Student: The target is peptide deformylase, with this sequence: MLTMDDIIREGHPTLRKTAEPVDLPPSQEDQNTLNDMMQFLVHSQDPETAEKYSLRPGVGLAAPQINVSKRMLVMRTTDQNDEIIEYAFFNPKIISHSAETTYLDSGEGCLSVDRNVEGIVPRYARIKIEAYDADGNKVVKRLRGFLSIVFQHELDHLNGIMFYDRIEGDDPYKKPLPPGEIIKVNNDDGPLL

And here is the starting minibinder: MIVEIDADKWRSNFWGVVLYKMARKILKKNPDVTFIVKGGPASDKVYKVLKKYFGKEVKIYKE

Here is the predicted structure of the unmutated complex.
């Protein structure tokens, strides 16, 4: 079971490396790692388990954050009907994106960052992604809104990029251009059309 | 009902969304809930989010 002790923190060199691709079909070890990462998100979002193990609630996690320099990421959230949305990906990539940009109005943080960082984190408003699921099957998805932001946040970890790297140094609240919809905490996370 | 929110424990990677969804669920079950926000430097951010989205419906205090 992964805990906060397994989450490496800001300054650890693995957070700044480009992660290596996972061999396909995935090994049992890589499948176990991907599953353990998802279970961390499940446990962190369960109030009783999170309190018992002092877990900070997480929506996304990338393998470099557990000191595994491999291209794996997981995401777990809920839609407007409180139904669970889970994605677990090997070798994820963005294959196309919108011209429009977005950001999360409430800002971003990171399980690997123990300080508050203010500022707008620019993201593509809509993305088309390609990845491989836990069984090694190719998947193609279109993401927008909060899911698009989370995916891009976790994908950046695979490239050694921290969220605050994207904040404009001269003006942390500079709105990105061209503007798309700003994502609020109460936005609907439903699937793309 | 009184619910205390420790802002130091709410340092999620997407803390605002997680907080909003949790507070919404609590309010649906307990319309008379009062939120008390505590914890260090992050408490101002947590308080602002709760006040913005629930402040007209719910009593919210910062310790």
């Amino acid at each position: 079971m992964l805990t906060m002790d397994d989450i490496i923190r800001e300054g650890h060199p693995t957070l700044r490396k480009t992660a290596e691709p996972v061999d396909l079909p995935p090994s049992q070890e890589d499948q176990n790692t991907l599953n353990d990462m998802m279970q961390f998100l499940v446990h962190s979002q369960d109030p009783e388990t999170a309190e018992k193990y002092s877990l900070r609630p997480g929506v996304g996690l990338a393998a470099p954050q557990i000191n595994v320099s491999k291209r794996m990421l997981v995401m777990r959230t809920t839609d407007q009907n409180d139904e669970i949305i889970e994605y677990a990906f090997f070798n994820p990539k963005i294959i196309s994106h919108s011209a429009e940009t977005t950001y999360l109005d409430s800002g971003e943080g990171c399980l690997s960052v123990d300080r508050n960082v203010e500022g707008i984190v620019p993201r593509y408003a809509r993305i088309k992604i390609e990845a491989y699921d836990a069984d090694g099957n190719k998947v193609v998805k279109r993401l927008r809104g909060f899911l698009s932001i989370v995916f891009q946040h976790e994908l950046d970890h695979l490239n050694g990029i921290m969220f605050y790297d994207r904040i404009e140094g001269d003006d942390p609240y500079k709105k990105p251009l061209p503007p798309g919809e700003i994502i609020k905490v109460n936005n609907d996370d439903g699937p793309l059309l | 009902m009184i619910v205390e929110i420790d802002a130091d424990k709410w340092r999620s990677n997407f803390w605002g969304v997680v907080l909003y969804k949790m507070a919404r669920k609590i309010l649906k079950k307990n319309p008379d809930v009062t939120f008390i926000v505590k914890g260090g430097p992050a408490s101002d951010k947590v308080y602002k989010v709760l006040k913005k989205y629930f402040g007209k419906e719910v009593k919210i205090y910062k310790e």

How does it sit?

Tutor: The binder's loop, Trp10 to Phe14, lies against the target's Pro57 to Gly60 and Glu108 to Cys110. The first helix runs past the target's Phe146 and Val185, and the second also reaches Val185. All structures and outcomes here are computed, and no affinity is measured. Each candidate mutates the reference, the best binder so far.

Student: Binder Val17 packs against the target's Leu104, Phe146 and Val185. Any binding benefit from valine 17 to isoleucine?

Tutor: None, it's a predicted liability. Isoleucine keeps those partners, but the binder's Arg24 and Lys25 lose the target's Asp82. The extra carbon may nudge the helix.

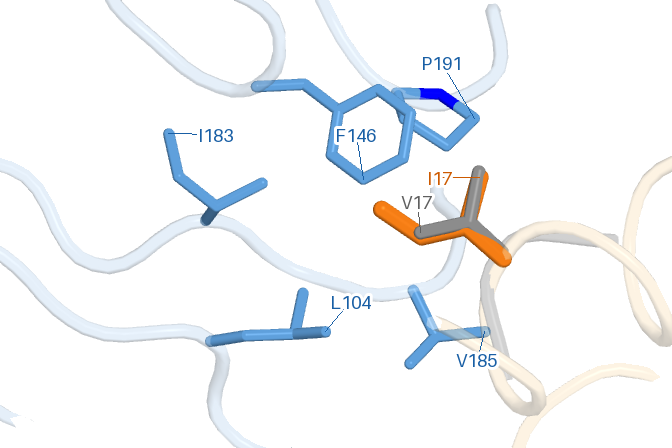
Valine 17 to isoleucine near Leu104, Phe146 and Val185, with the old side chain gray, the new one orange and target residues blue. Dashes in these pictures mark polar contacts in a single prediction; the text follows the consensus of the predictions, so the two can differ.

Student: Ser12 touches the target's Pro57 and hydrogen-bonds to its backbone. If the reference acquires serine 12 to threonine, which way would binding move?

Tutor: Upward, the prediction says, so this becomes the reference. Threonine keeps both contacts and adds a backbone hydrogen bond with the target's Cys110. Its branched side chain may steady the loop.

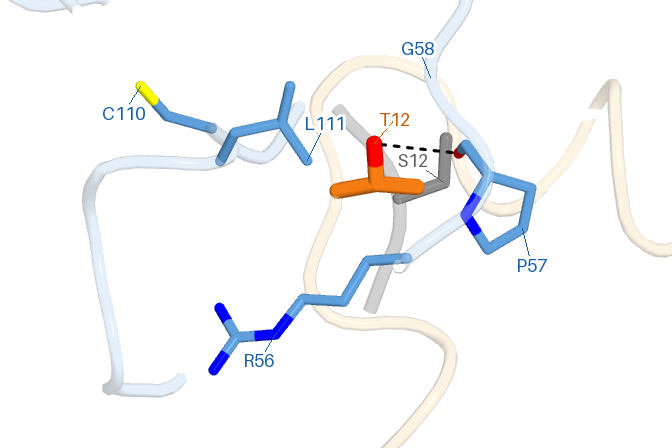
Serine 12 to threonine beside the target's Pro57 and Cys110.

Student: Asn13 hydrogen-bonds to the backbone of the target's Val59, Gly60 and Gly109. What's the outcome of asparagine 13 to glutamine?

Tutor: A predicted reduction in binding. Glutamine keeps the first two bonds and reaches the target's Glu154, but loses Gly109. The longer side chain probably displaces the loop.

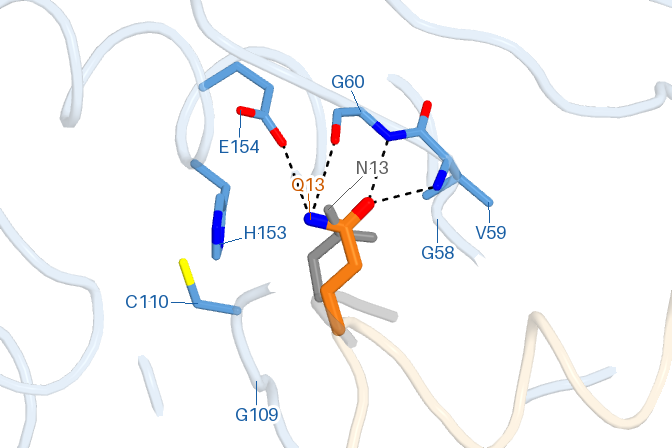
Asparagine 13 to glutamine near the target's Val59, Gly60, Gly109 and Glu154.

Student: Asp8 grazes the target's Arg56, while Thr12 holds Pro57 and Cys110. Are aspartate 8 to glutamine and threonine 12 to histidine tolerated together?

Tutor: No, predicted affinity falls. Gln8 has no lasting contact, and His12 trades its old partners for the target's Arg56, Val113 and Asp114. Either mutation could be responsible.

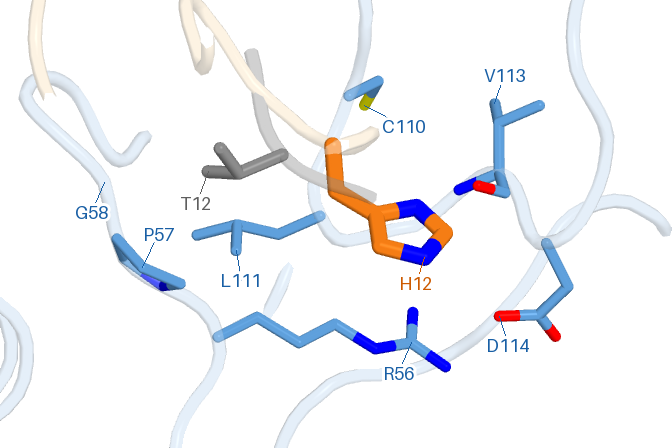
Threonine 12 to histidine among the target's Arg56, Pro57, Val113 and Asp114.

Student: I'm tempted to skip aspartate 8 to tyrosine, given that faint Arg56 contact. Would I miss a better binder?

Tutor: No, modelled binding declines. Tyrosine also just brushes Arg56. As in the previous candidate, the binder's Arg11 stops packing there, so aspartate's negative charge may help the two arginines sit together.

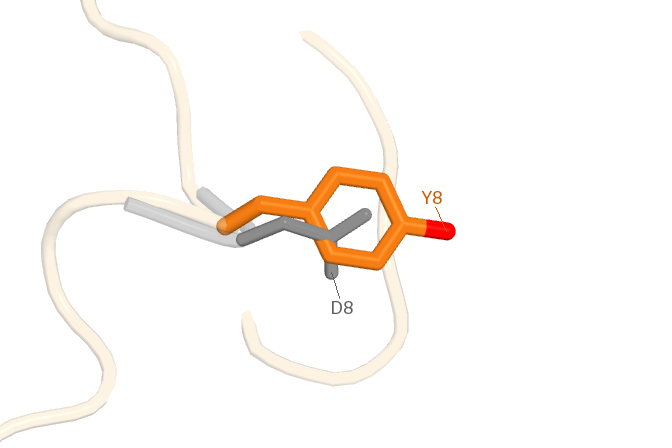
Aspartate 8 to tyrosine, with no target residue close enough to draw.

Student: Leu27 has no steady target contact, and Lys45 touches and hydrogen-bonds to the target's Asn116. Any benefit from leucine 27 to isoleucine with lysine 45 to arginine?

Tutor: Yes, a predicted benefit, and both carry forward. Ile27 stays off the interface and Arg45 keeps lysine's contacts, so the contacts neither explain the gain nor say which mutation earns it.

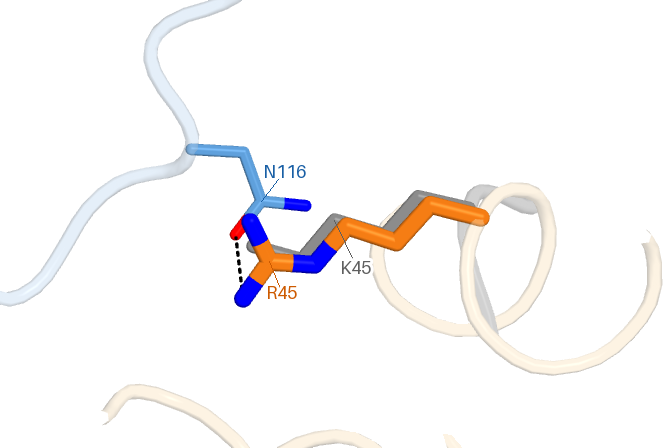
Lysine 45 to arginine beside the target's Asn116.

Student: Thr12 still bridges the target's Pro57 and Cys110. Suppose the reference takes threonine 12 to serine. Where does binding go?

Tutor: Sharply downward in the model. Serine keeps Pro57 but loses the Cys110 bond, and the binder's Arg11 lets go of the target's Arg56 and Asn116. That supports the idea that threonine's methyl group organizes the loop.

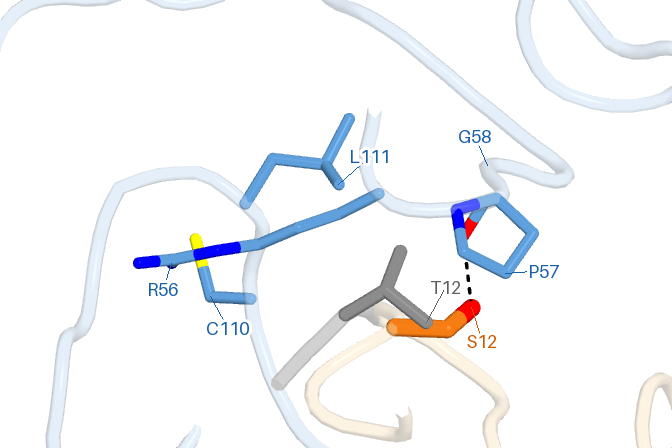
Threonine 12 to serine near the target's Arg56, Pro57 and Cys110.

Student: Phe14 sits among the target's Val59, Leu104, Glu108, Phe146, Ile149, Val150 and His153. What comes of phenylalanine 14 to methionine?

Tutor: A large reduction in predicted binding. Methionine touches the same residues, but a flexible chain probably fills this mostly hydrophobic pocket less well than a rigid ring.

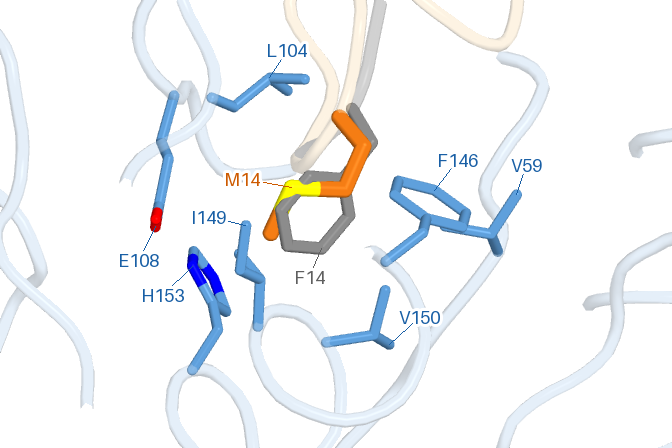
Phenylalanine 14 to methionine among the target's Val59, Phe146, Ile149 and His153.

Student: Arg24 forms a salt bridge with the target's Asp82, and Tyr53 rests on its Val185 and Asn186. Does affinity survive arginine 24 to glutamate plus tyrosine 53 to leucine?

Tutor: No, the predicted loss is large, and the binder can't be placed reliably enough to read contacts. Glutamate might repel Asp82 and leucine might cover less surface, but the effects can't be separated.

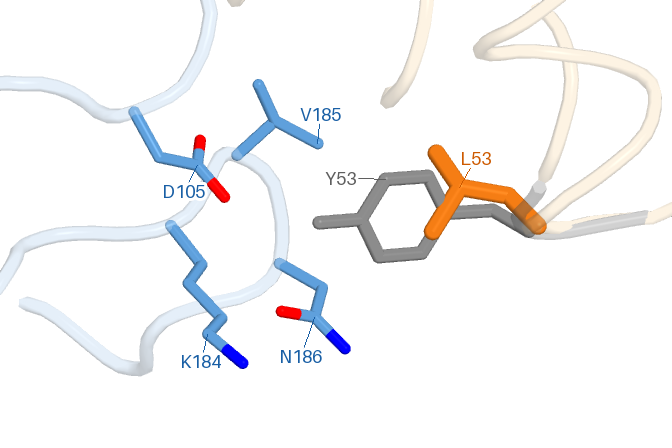
Tyrosine 53 to leucine, overlaid on the reference pose near the target's Val185 and Asn186.

Student: Val18 packs against the target's Pro57, and Arg24 pairs with Asp82. Would dropping valine 18 to aspartate with arginine 24 to lysine cost me a better binder?

Tutor: No, computed binding declines steeply. Asp18 only skims the target's Pro57 to Val59, and Lys24 leaves Asp82, faintly touching Asp188. A charge on a nonpolar patch and a lost salt bridge could both contribute.

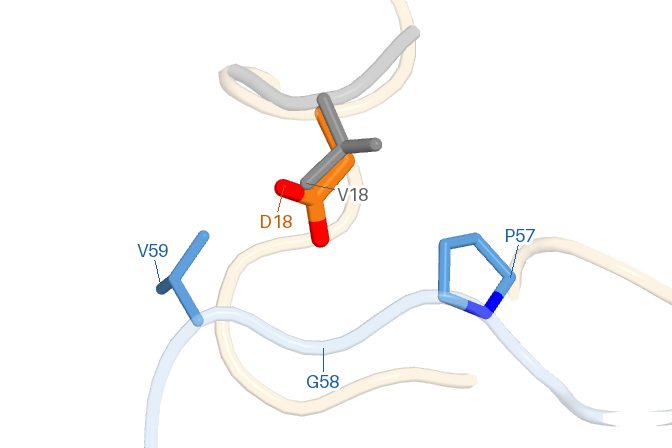
Valine 18 to aspartate near the target's Pro57, Gly58 and Val59.

Student: Phe14 fills its pocket, while Gly16 grazes the target's Ser106 and Val185. Is there any gain from phenylalanine 14 to alanine with glycine 16 to tyrosine?

Tutor: None, the pair is a major predicted liability. Tyr16 packs against the target's Leu104, Ser106 and Val185 and hydrogen-bonds to Asp105, but Ala14 retains only Phe146. The emptied pocket is a plausible cause, though tyrosine may share the blame.

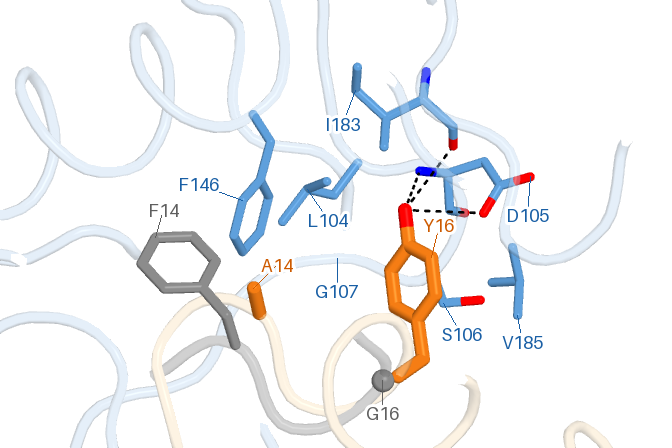
Phenylalanine 14 to alanine and glycine 16 to tyrosine near the target's Leu104, Asp105, Ser106 and Phe146.

Student: Back to Val17, against the target's Leu104, Phe146 and Val185. Which way would valine 17 to tyrosine move binding?

Tutor: Far downward, by prediction. Tyrosine loses Leu104, and the binder's Lys21 loses its hydrogen bonds to the target's Thr77 and Thr78. As with isoleucine, extra bulk seems to disturb the helix.

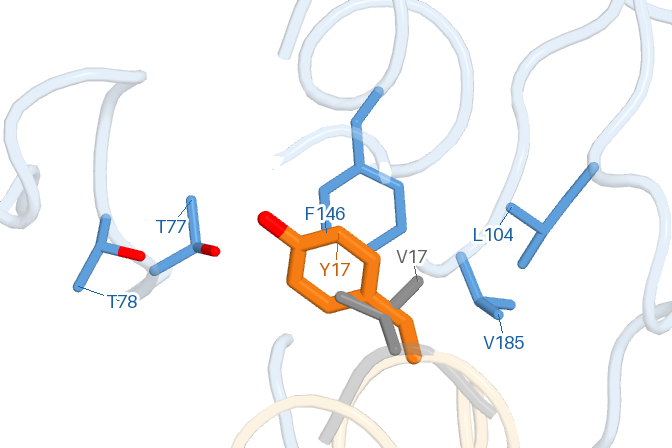
Valine 17 to tyrosine among the target's Thr77, Thr78, Leu104, Phe146 and Val185.

Student: Ala42 lightly touches the target's Asn116. What's the result of alanine 42 to glutamate?

Tutor: Weaker predicted binding. Glutamate merely brushes the target's Arg115 and Asn116, while the binder's Arg11 and Arg45 lose their hydrogen bonds to Asn116. Perhaps its charge draws them away.

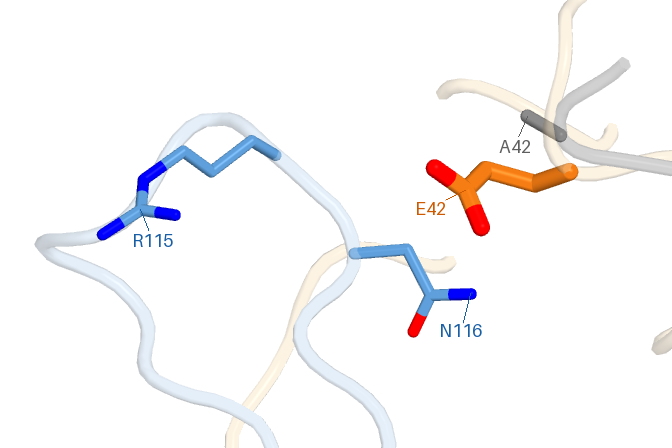
Alanine 42 to glutamate near the target's Arg115 and Asn116.

Student: Leu19 makes no lasting target contact. Is leucine 19 to valine tolerated?

Tutor: Yes, and predicted affinity even improves, making this the reference. Val19 also stays off the target, so the effect is presumably indirect. The binder's Trp15 moves from the target's Ser106 to Glu108 and gains a backbone bond with Gly107, while binder Arg11 bonds to the target's Arg115 backbone.

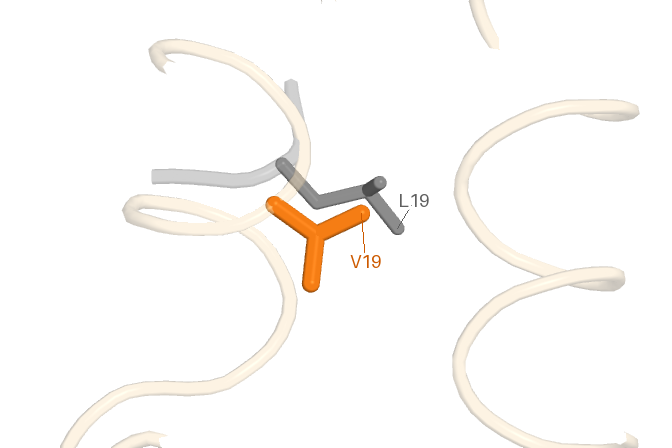
Leucine 19 to valine, with no target residue near enough to show.

Student: Asn13 still bonds to the target's Val59, Gly60 and Gly109. If I leave out asparagine 13 to serine, do I miss a better binder?

Tutor: No, modelled binding drops heavily. Serine keeps Gly109 and touches the target's His153, but loses Val59 and Gly60. It seems too short, where glutamine seems too long.

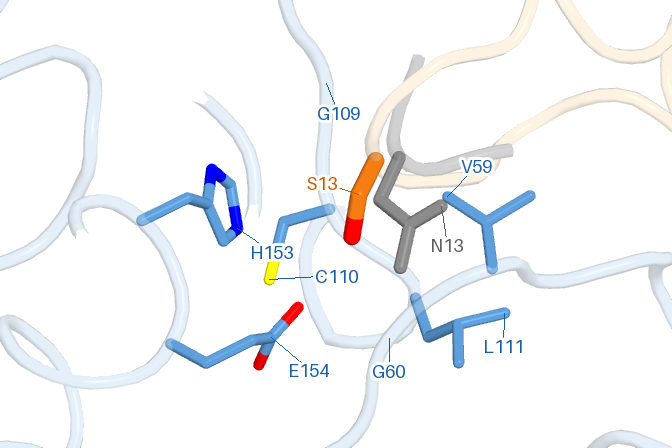
Asparagine 13 to serine near the target's Val59, Gly60, Gly109 and His153.

Student: Which design comes out best?

Tutor: The one carrying Thr12, Val19, Ile27 and Arg45. Its interface is confidently modelled, and it is predicted to bind far better than the start. Its sequence is: MIVEIDADKWRTNFWGVVVYKMARKIIKKNPDVTFIVKGGPASDRVYKVLKKYFGKEVKIYKE

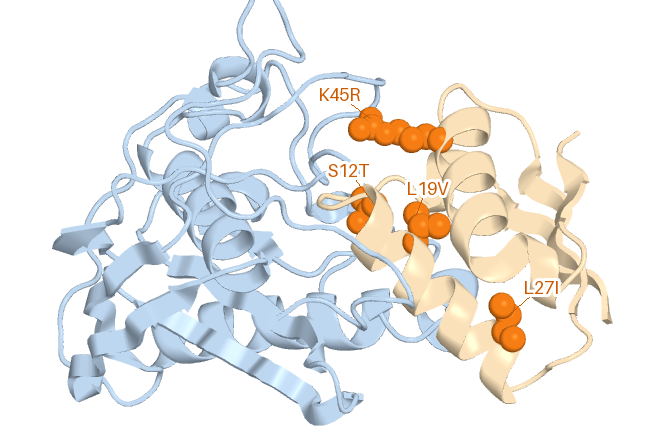
The final complex, with the target pale blue, the binder pale orange and the mutated side chains as orange spheres.

Student: So what does this target want from a binder?

Tutor: The predictions favor a binder loop rich in hydrogen bonds to the target's backbone: branched Thr12 between Pro57 and Cys110, and Asn13, sized to span Val59, Gly60 and Gly109. They favor aromatic Phe14 in the hydrophobic pocket and compact Val17 against the target's Phe146 and Val185. They also support keeping the binder's Asp8 and Ala42, with Arg11 reaching the target's Arg56 and Asn116, and valine at noncontacting position 19. Nonpolar Val18, positive Arg24 and aromatic Tyr53 look worth keeping, though they change only in pairs. They disfavor resizing binder residue 13, removing the ring at 14, adding bulk at 17 and placing glutamate at 42.